The target is a response regulator from Methylobacterium.

Target sequence: MREAERIEILLAEDEPLARMAAAQALSAVGLEVIQASDATQALAILAERETVRVLVTDIVMPSGTVNGYQLAAMIAVRWPQIRILIVSGADRPQPGELPLGVGFLAKPWTGPDLADAVLALVERQNLRA

Starting minibinder: SLTPEEIKREAIEFLRNEPGFPPESLERLVADPELMDLFVDAYEVLEERMPGETPRAAFRTIRQIFKVLASPEGQRPVRRLVLRVFAGLRRLRR

Computed backbone of the complex, before any changes:
């Protein structure tokens, strides 16, 4: 057996149970998930990996140095090939507050809804692998 | 598309009118040619990535970063992290 292509998802969430639940939902549909507990760790992972295709991030990460909006904006500029999904139940974005080209999924989400949102972002990037 | 000088001018006007961007930070941004050049570089990457989007959408995205970079001297480690992330941004566009 050989996995010819892998689609890696970077998941930035500082709440451990939410992070585990999101990772399980994405793994259930065959996506490989790399977990980060804050924006600094997410950025460090991206500096070492060129295979990440999607960032999934919560807006509110109180333990981190930047919030999810700031993380998404930095990634949209620095790694423009990465598609971004913001997940939040705490604050809905005001019209126009989402970084350019960033998707949004409201909490609470179901596993299938999260997986579908991420898969749609992957498919818009290129041919499904 | 906008020239770098047009980008700077329109960005300043946008940020002056943006409720969430501190006036003090705008003063620092305008006074720092390296930060202004970085703003232009970030804009040009977003413009290429999302053709057809308005300049305001790109400015709104970029402001999130420059709230950090142009803030008072607090949060130096965060500012340094952000600058390191953007190191080589011009080379990325080439």
């Amino acid at each position: 057996m050989r996995e010819a292509e892998r689609i890696e998802i970077l998941l930035a969430e500082d709440e451990p149970l939410a992070r585990m639940a999101a990772a399980q939902a994405l793994s259930a549909v065959g996506l490989e998930v790399i977990q980060a507990s804050d924006a600094t760790q997410a950025l460090a992972i991206l500096a070492e990996r060129e295979t990440v295709r999607v960032l999934v991030t919560d807006i509110v990460m109180p333990s981190g140095t930047v919030n999810g909006y700031q993380l998404a904006a930095m990634i949209a500029v620095r790694w423009p090939q990465i598609r971004i999904l913001i997940v939040s139940g705490a604050d809905r974005p005001q019209p126009g507050e989402l970084p350019l080209g960033v998707g949004f999924l409201a909490k609470p989400w179901t596993g299938p809804d999260l997986a579908d949102a991420v898969l749609a972002l992957v498919e818009r990037q290129n041919l499904r692998a | 598309s906008l020239t770098p000088e047009e980008i700077k001018r329109e960005a300043i006007e946008f940020l002056r009118n943006e409720p969430g961007f501190p006036p003090e930070s705008l003063e620092r941004l305008v006074a720092d040619p390296e930060l202004m050049d970085l703003f232009v570089d970030a804009y040009e990457v977003l413009e290429e990535r999302m053709p057809g989007e308005t300049p305001r959408a790109a400015f709104r995205t970029i402001r999130q970063i420059f709230k950090v970079l142009a803030s008072p001297e607090g949060q130096r480690p965060v500012r340094r992290l952000v600058l390191r992330v953007f190191a080589g941004l011009r080379r990325l566009r080439r």

All structures and binding changes described here are computed predictions, not experimental observations.

## Mutant 1: Arg49 and Val82

The binder receives p.Arg49Glu and p.Val82Ala. Arg49 hydrogen-bonds to the backbone of target Pro80, near target Arg83, and Val82 rests on target Met74. Flag on this pair: possible large affinity loss, as predicted. The mutant cannot be placed reliably, and the starting design remains the incumbent. Losing either contact may outweigh any relief of charge repulsion.

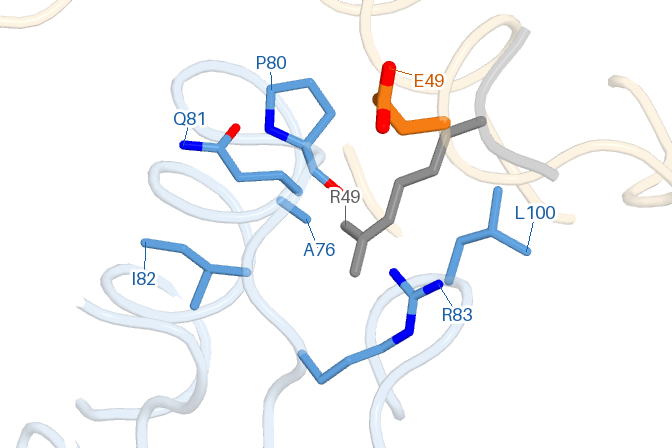
Binder p.Arg49Glu overlaid on the incumbent's pose, with the old side chain gray, the new one orange, and target residues including Pro80 and Arg83 blue. In every panel, a dashed line is a polar contact in that particular model; some don't hold up in repeat predictions, and the text doesn't count them.

## Mutant 2: Ala58 and Val78

This mutant combines p.Ala58Val and p.Val78Thr. Binder Ala58 grazes target Leu100, while Val78 meets target Thr65. The variant looks like a far worse binder than the incumbent in the prediction. No dependable binding arrangement emerges, so contacts cannot show which substitution is responsible.

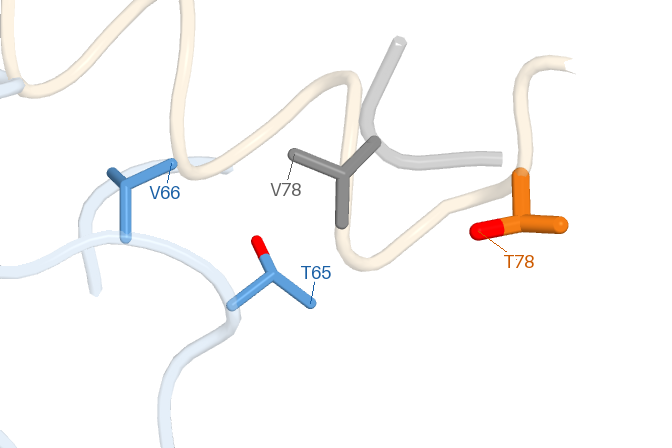
Binder p.Val78Thr overlaid on the incumbent's pose, beside target Thr65 and Val66.

## Mutant 3: Ala57 and Ala58

The substitutions p.Ala57Tyr and p.Ala58Val enlarge two binder alanines that skim target Leu100. As modelled, the variant probably binds less strongly than the incumbent. Tyr57 hydrogen-bonds to the target backbone at Leu98 and Leu100, and Val58 makes no lasting contact. Binder Thr61 loses its own bond to Leu100 and its contact with target Ala73, suggesting that added bulk displaces existing interactions.

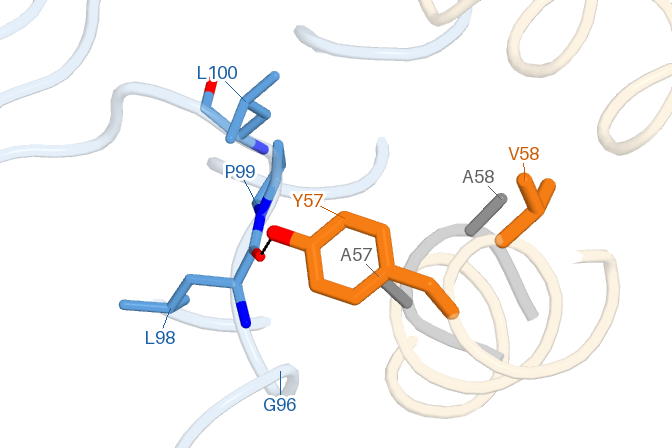
Binder p.Ala57Tyr and p.Ala58Val with target Gly96, Leu98 and Leu100.

## Mutant 4: Arg49 and Gln64

Here p.Arg49Met replaces the binder arginine bonded to target Pro80, and p.Gln64Tyr replaces a glutamine lying against target Gln70. In this model, the pair appears to leave the binder no better or worse at binding the target. Tyr64 adds target Tyr69, Ala73 and Pro99 and bonds to the target's Glu97 backbone. Met49 still touches Pro80 but without the hydrogen bond, so a gain and a loss may cancel.

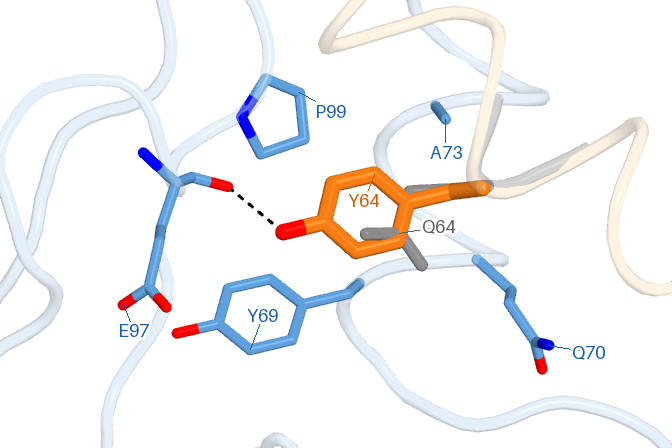
Binder p.Gln64Tyr with target Tyr69, Gln70, Ala73, Glu97 and Pro99.

## Mutant 5: Ala57

On its own, p.Ala57Met lengthens a binder side chain that just reaches target Leu100. Flag on p.Ala57Met: possible loss of predicted affinity. Met57 settles against Leu100, but binder Thr61 again loses its hydrogen bond there. Both larger residues tried at position 57 coincide with that loss, which suggests crowding.

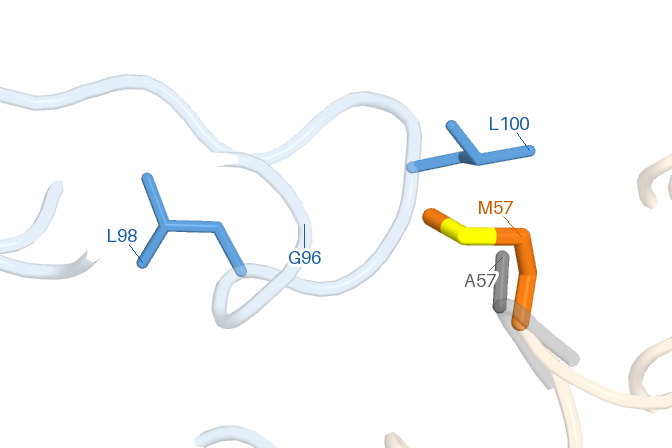
Binder p.Ala57Met with target Gly96, Leu98 and Leu100.

## Mutant 6: Phe86

The substitution p.Phe86Leu removes a ring in binder helix 5 that spans target Met74, Val77 and Arg78. The modelled variant looks like neither a better nor a worse binder than the incumbent. Leu86 retains only a glancing contact with Val77, so the ring may contribute less than its reach implies.

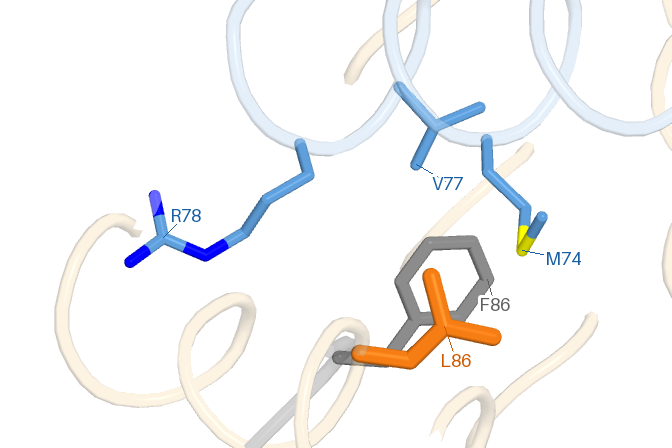
Binder p.Phe86Leu with target Met74, Val77 and Arg78.

## Mutant 7: Arg60

In binder helix 4, p.Arg60Tyr replaces an arginine lying over target Gly96. By prediction, the variant probably binds about as strongly as the incumbent. Tyr60 covers the same glycine, while binder Leu92 loses touch with target Arg78. A positive charge seems dispensable here.

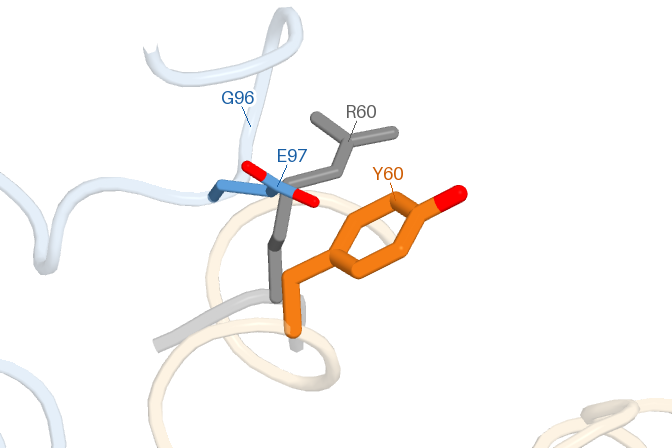
Binder p.Arg60Tyr with target Gly96 and Glu97.

## Mutant 8: Gln64 and Ser71

This mutant pairs p.Gln64Tyr with p.Ser71Pro. Binder Gln64 touches target Gln70, and Ser71 sits in a loop without persistent target contact. In this model, the pair appears to leave the binder better at binding the target, and the mutant becomes the incumbent.

Tyr64 spreads across target Tyr69, Gln70, Glu97 and Pro99, bonding to the Glu97 backbone. Pro71 stays off the interface, and binder Leu81 and Val82 let go of target Thr40 and Met74, respectively. The ring plausibly helps by bridging the target's helix and loop, while proline may stiffen the binder, but neither substitution is tested alone.

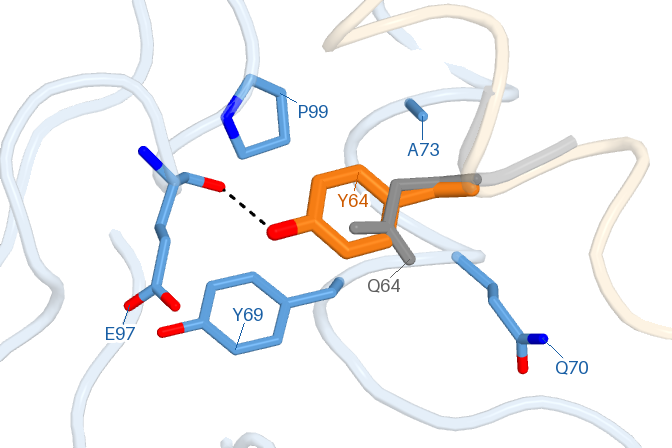
Binder p.Gln64Tyr among target Tyr69, Gln70, Glu97 and Pro99.

## Mutant 9: Thr61

The substitution p.Thr61Asn alters a binder residue that nestles against target Ala73 and Pro99 and bonds to the target's Leu100 backbone. Flag on p.Thr61Asn: possible loss of computed affinity. Asn61 keeps these interactions and adds packing against Leu100, so the contacts do not explain the decline.

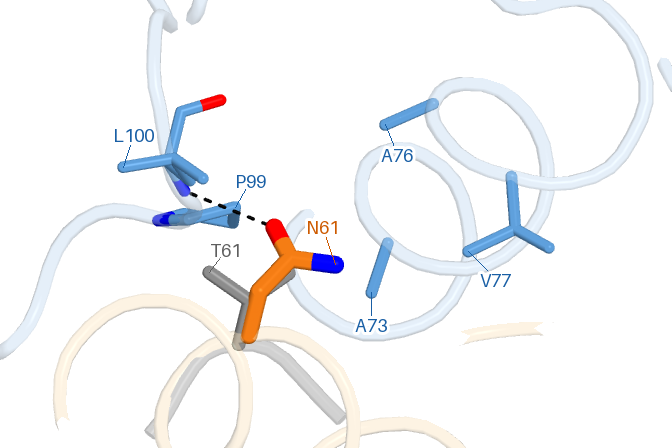
Binder p.Thr61Asn with target Ala73, Pro99 and Leu100.

## Mutant 10: Ala58 and Ile65

The binder takes p.Ala58Gly and p.Ile65Thr. Ala58 brushes target Leu100, and Ile65 covers target Ala73 and Met74. In the prediction, the variant looks like a much worse binder than the incumbent. Thr65 keeps only Met74, and binder Val45 parts from target Val77 and Pro80, although some contacts form elsewhere. Threonine may suit this nonpolar patch poorly, and glycine may loosen helix 4.

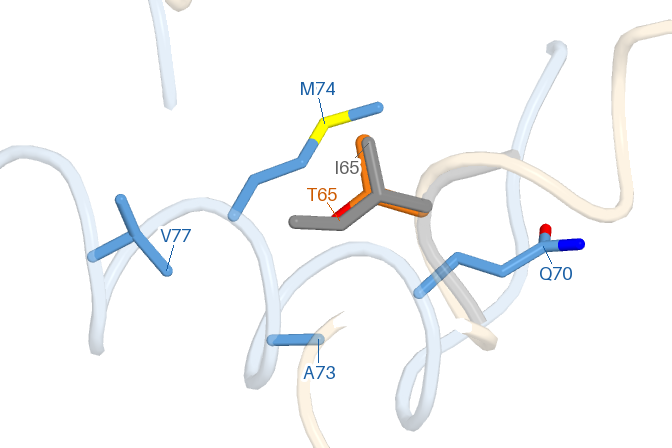
Binder p.Ile65Thr with target Ala73, Met74 and Val77.

## Mutant 11: Ala42

In binder helix 3, p.Ala42Asp replaces an alanine set against target Val77. As computed, the variant probably binds far less strongly. Its position on the target is uncertain. A likely cause is the cost of stripping water from a charged group to press it against valine.

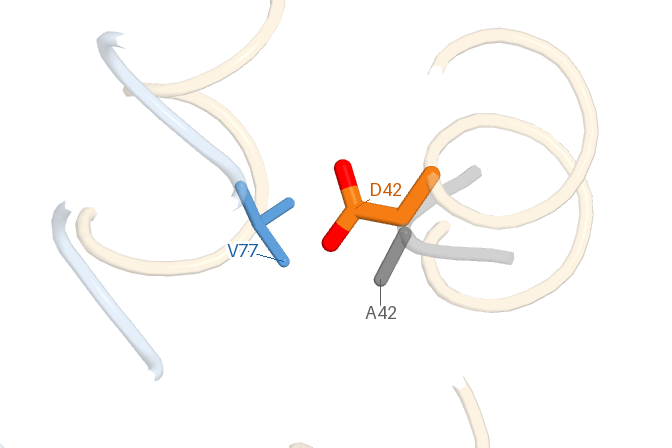
Binder p.Ala42Asp overlaid on the incumbent's pose, beside target Val77.

## Mutant 12: Thr61 and Tyr64

The substitutions p.Thr61Ser and p.Tyr64Ile change the binder residues bonded to the target backbone at Leu100 and Glu97, respectively. In this model, they appear to leave binding no better or worse. Ser61 preserves its bond. Ile64 cannot form one but covers target Tyr69, Gln70, Ala73 and Pro99, suggesting that nonpolar packing can compensate.

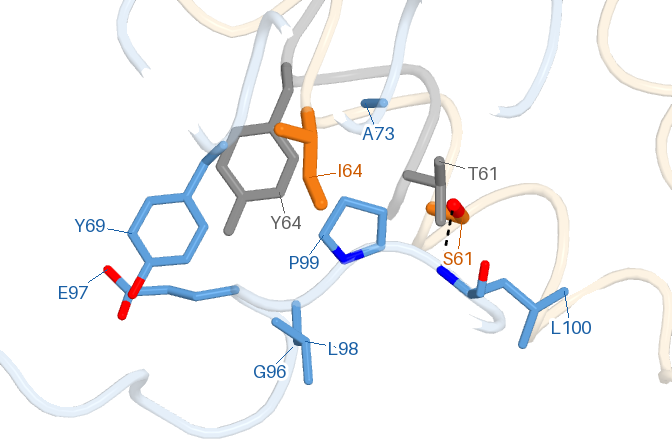
Binder p.Thr61Ser and p.Tyr64Ile with target Tyr69, Ala73, Pro99 and Leu100.

## Mutant 13: Tyr64 and Leu81

This mutant carries p.Tyr64Trp and p.Leu81Val. Binder Tyr64 spans the target's helix and loop around Tyr69 and Pro99, while Leu81 meets target Leu43. Flag on this pair: possible large loss of predicted affinity. No trustworthy complex results. Tryptophan may be too bulky or valine too short, and their effects cannot be separated.

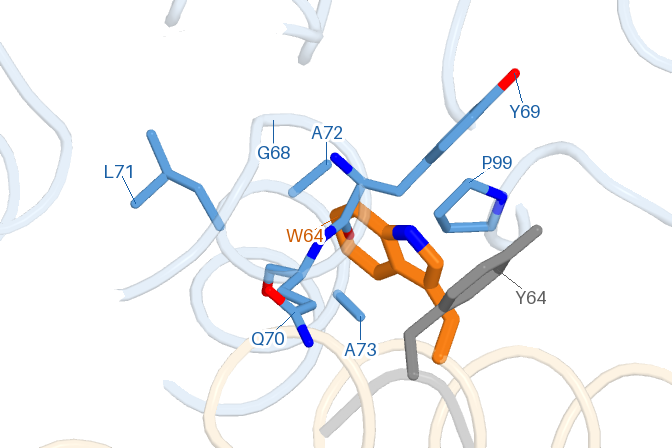
Binder p.Tyr64Trp overlaid on the incumbent's pose, near target Tyr69, Gln70 and Pro99.

## Mutant 14: Arg63 and Val68

Binder helix 4 receives p.Arg63Val and p.Val68Ala. Arg63 has no consistent target partner, and Val68 only grazes target Gln70. The modelled variant looks like a far worse binder than the incumbent. It has no reliable placement, which such sparse original contacts do not explain. A less stable helix is one possibility.

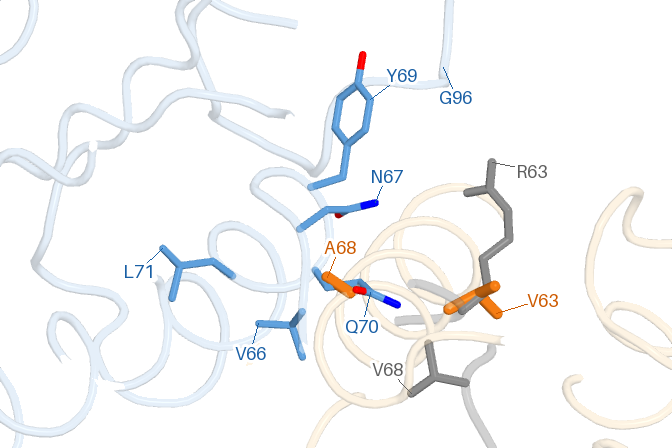
Binder p.Arg63Val and p.Val68Ala overlaid on the incumbent's pose, near target Gln70 and Gly96.

## Mutant 15: Leu81 and Leu89

In binder helix 5, p.Leu81Ile and p.Leu89Met replace leucines touching target Leu43 and Val77, respectively. By prediction, the variant probably binds more strongly, and it becomes the incumbent. Ile81 lightly brushes target Thr40, Leu43 and Thr65, while Met89 stays on Val77. These contacts offer no clear reason for the gain, and neither substitution can be credited alone.

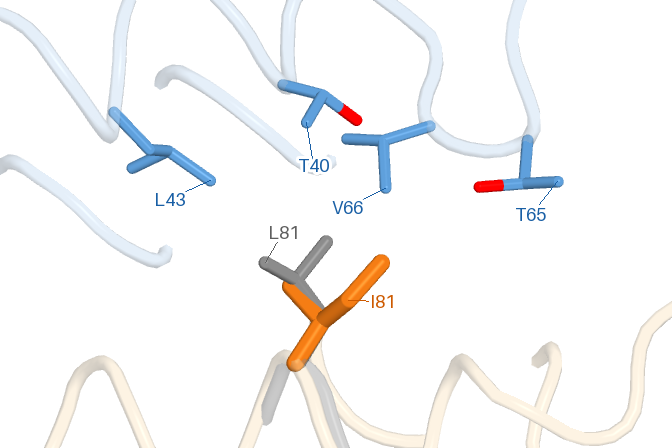
Binder p.Leu81Ile with target Thr40, Leu43 and Thr65.

## Mutant 16: Met50

The substitution p.Met50Tyr changes a binder loop residue resting on target Leu100 and Gly101. In this model, it appears to leave the binder better at binding the target, and it is carried forward. Tyr50 keeps the same partners, while binder Tyr64, Ile65 and Val68 gain contacts with target Ala73, Val77 and Gln70, respectively. A rigid ring may seat the loop better and help helix 4 settle.

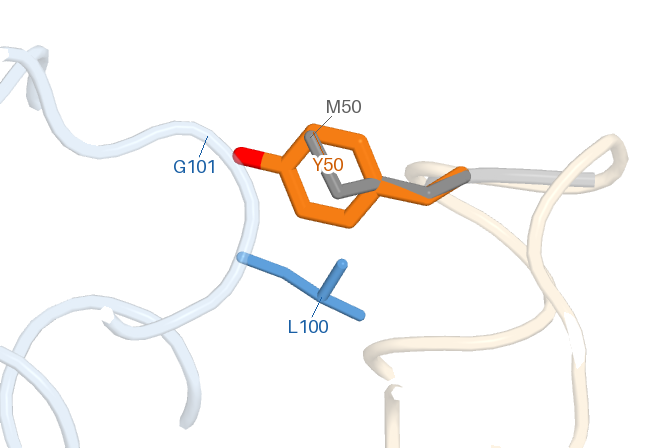
Binder p.Met50Tyr with target Leu100 and Gly101.

## Mutant 17: Thr61 and Tyr64

Here p.Thr61Phe and p.Tyr64His replace the binder's hydrogen-bond partners for target Leu100 and Glu97. Flag on this pair: possible large loss of modelled affinity. Phe61 reaches target Ala72, Ala76 and Leu98, His64 retains only target Tyr69 and Gln70, and both backbone bonds disappear. The extra packing and a new salt bridge from binder Arg63 to target Glu97 apparently fail to compensate.

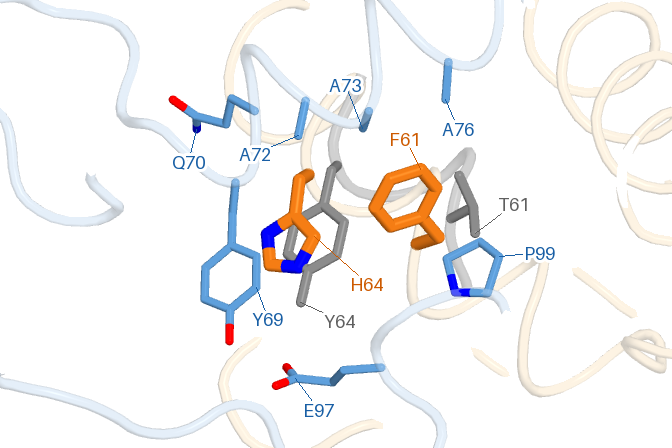
Binder p.Thr61Phe and p.Tyr64His with target Tyr69, Gln70, Ala73 and Pro99.

## Mutant 18: Ala42 and Tyr64

This mutant combines p.Ala42Arg, facing target Val77, with p.Tyr64Trp, at the binder tyrosine bonded to target Glu97. As computed, the variant looks like a much worse binder than the incumbent. Arg42 bonds to the Val77 backbone, but the binder shifts and its Val45 and Leu46 lose that valine. Trp64 gives up target Gln70 and Glu97. Either larger side chain could be forcing the shift.

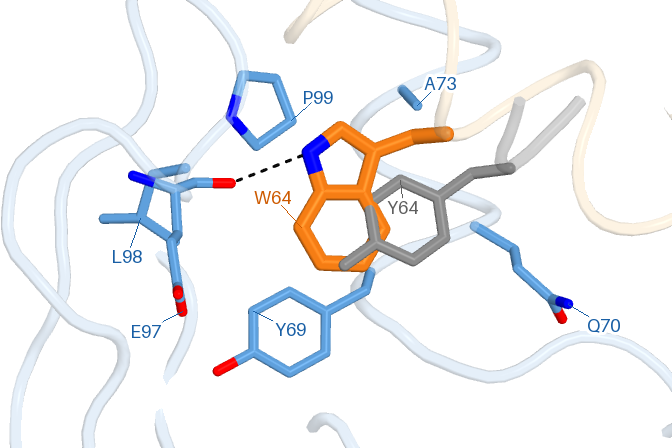
Binder p.Tyr64Trp with target Tyr69, Ala73, Glu97 and Pro99.

## The resulting design

Mutant 16 is the best design overall and is predicted to bind far better than the start. It carries p.Met50Tyr, p.Gln64Tyr, p.Ser71Pro, p.Leu81Ile and p.Leu89Met.

Final sequence: SLTPEEIKREAIEFLRNEPGFPPESLERLVADPELMDLFVDAYEVLEERYPGETPRAAFRTIRYIFKVLAPPEGQRPVRRIVLRVFAGMRRLRR

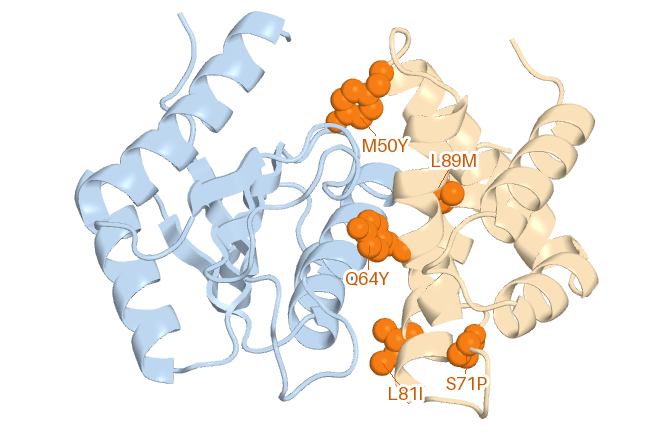
The final complex, with the target pale blue, the binder pale orange and side chains that differ from the start as orange spheres.

## What this target wants

The predictions favor nonpolar cover for the target helix around Ala73, Met74 and Val77, supplied by binder Ala42, Val45, Leu46 and Ile65, with Val85, Phe86 and Met89 extending it to target Arg78. Binder position 42 seems best kept small and uncharged, whereas 86 tolerates leucine. Binder Ile81 and Met89 are favored as a pair.

Along the target loop from Gly96 to Gly101, they favor backbone hydrogen bonds and well-fitted rings. That means a small hydroxyl side chain at binder position 61, tyrosine at 50 (the only gain isolated to one substitution), and tyrosine at 64 together with Pro71. Isoleucine at 64 is tolerated alongside serine at 61.

The predictions argue against charge at binder position 42, bulk at 57 and residues larger than threonine at 61. Evidence from paired substitutions also cautions against tryptophan or histidine at 64, threonine at 65, and assuming that Ala58, Arg63 or Val68 can change freely. Extra contacts are a poor guide when they come at the expense of the bond to target Leu100 or the cover over target Val77.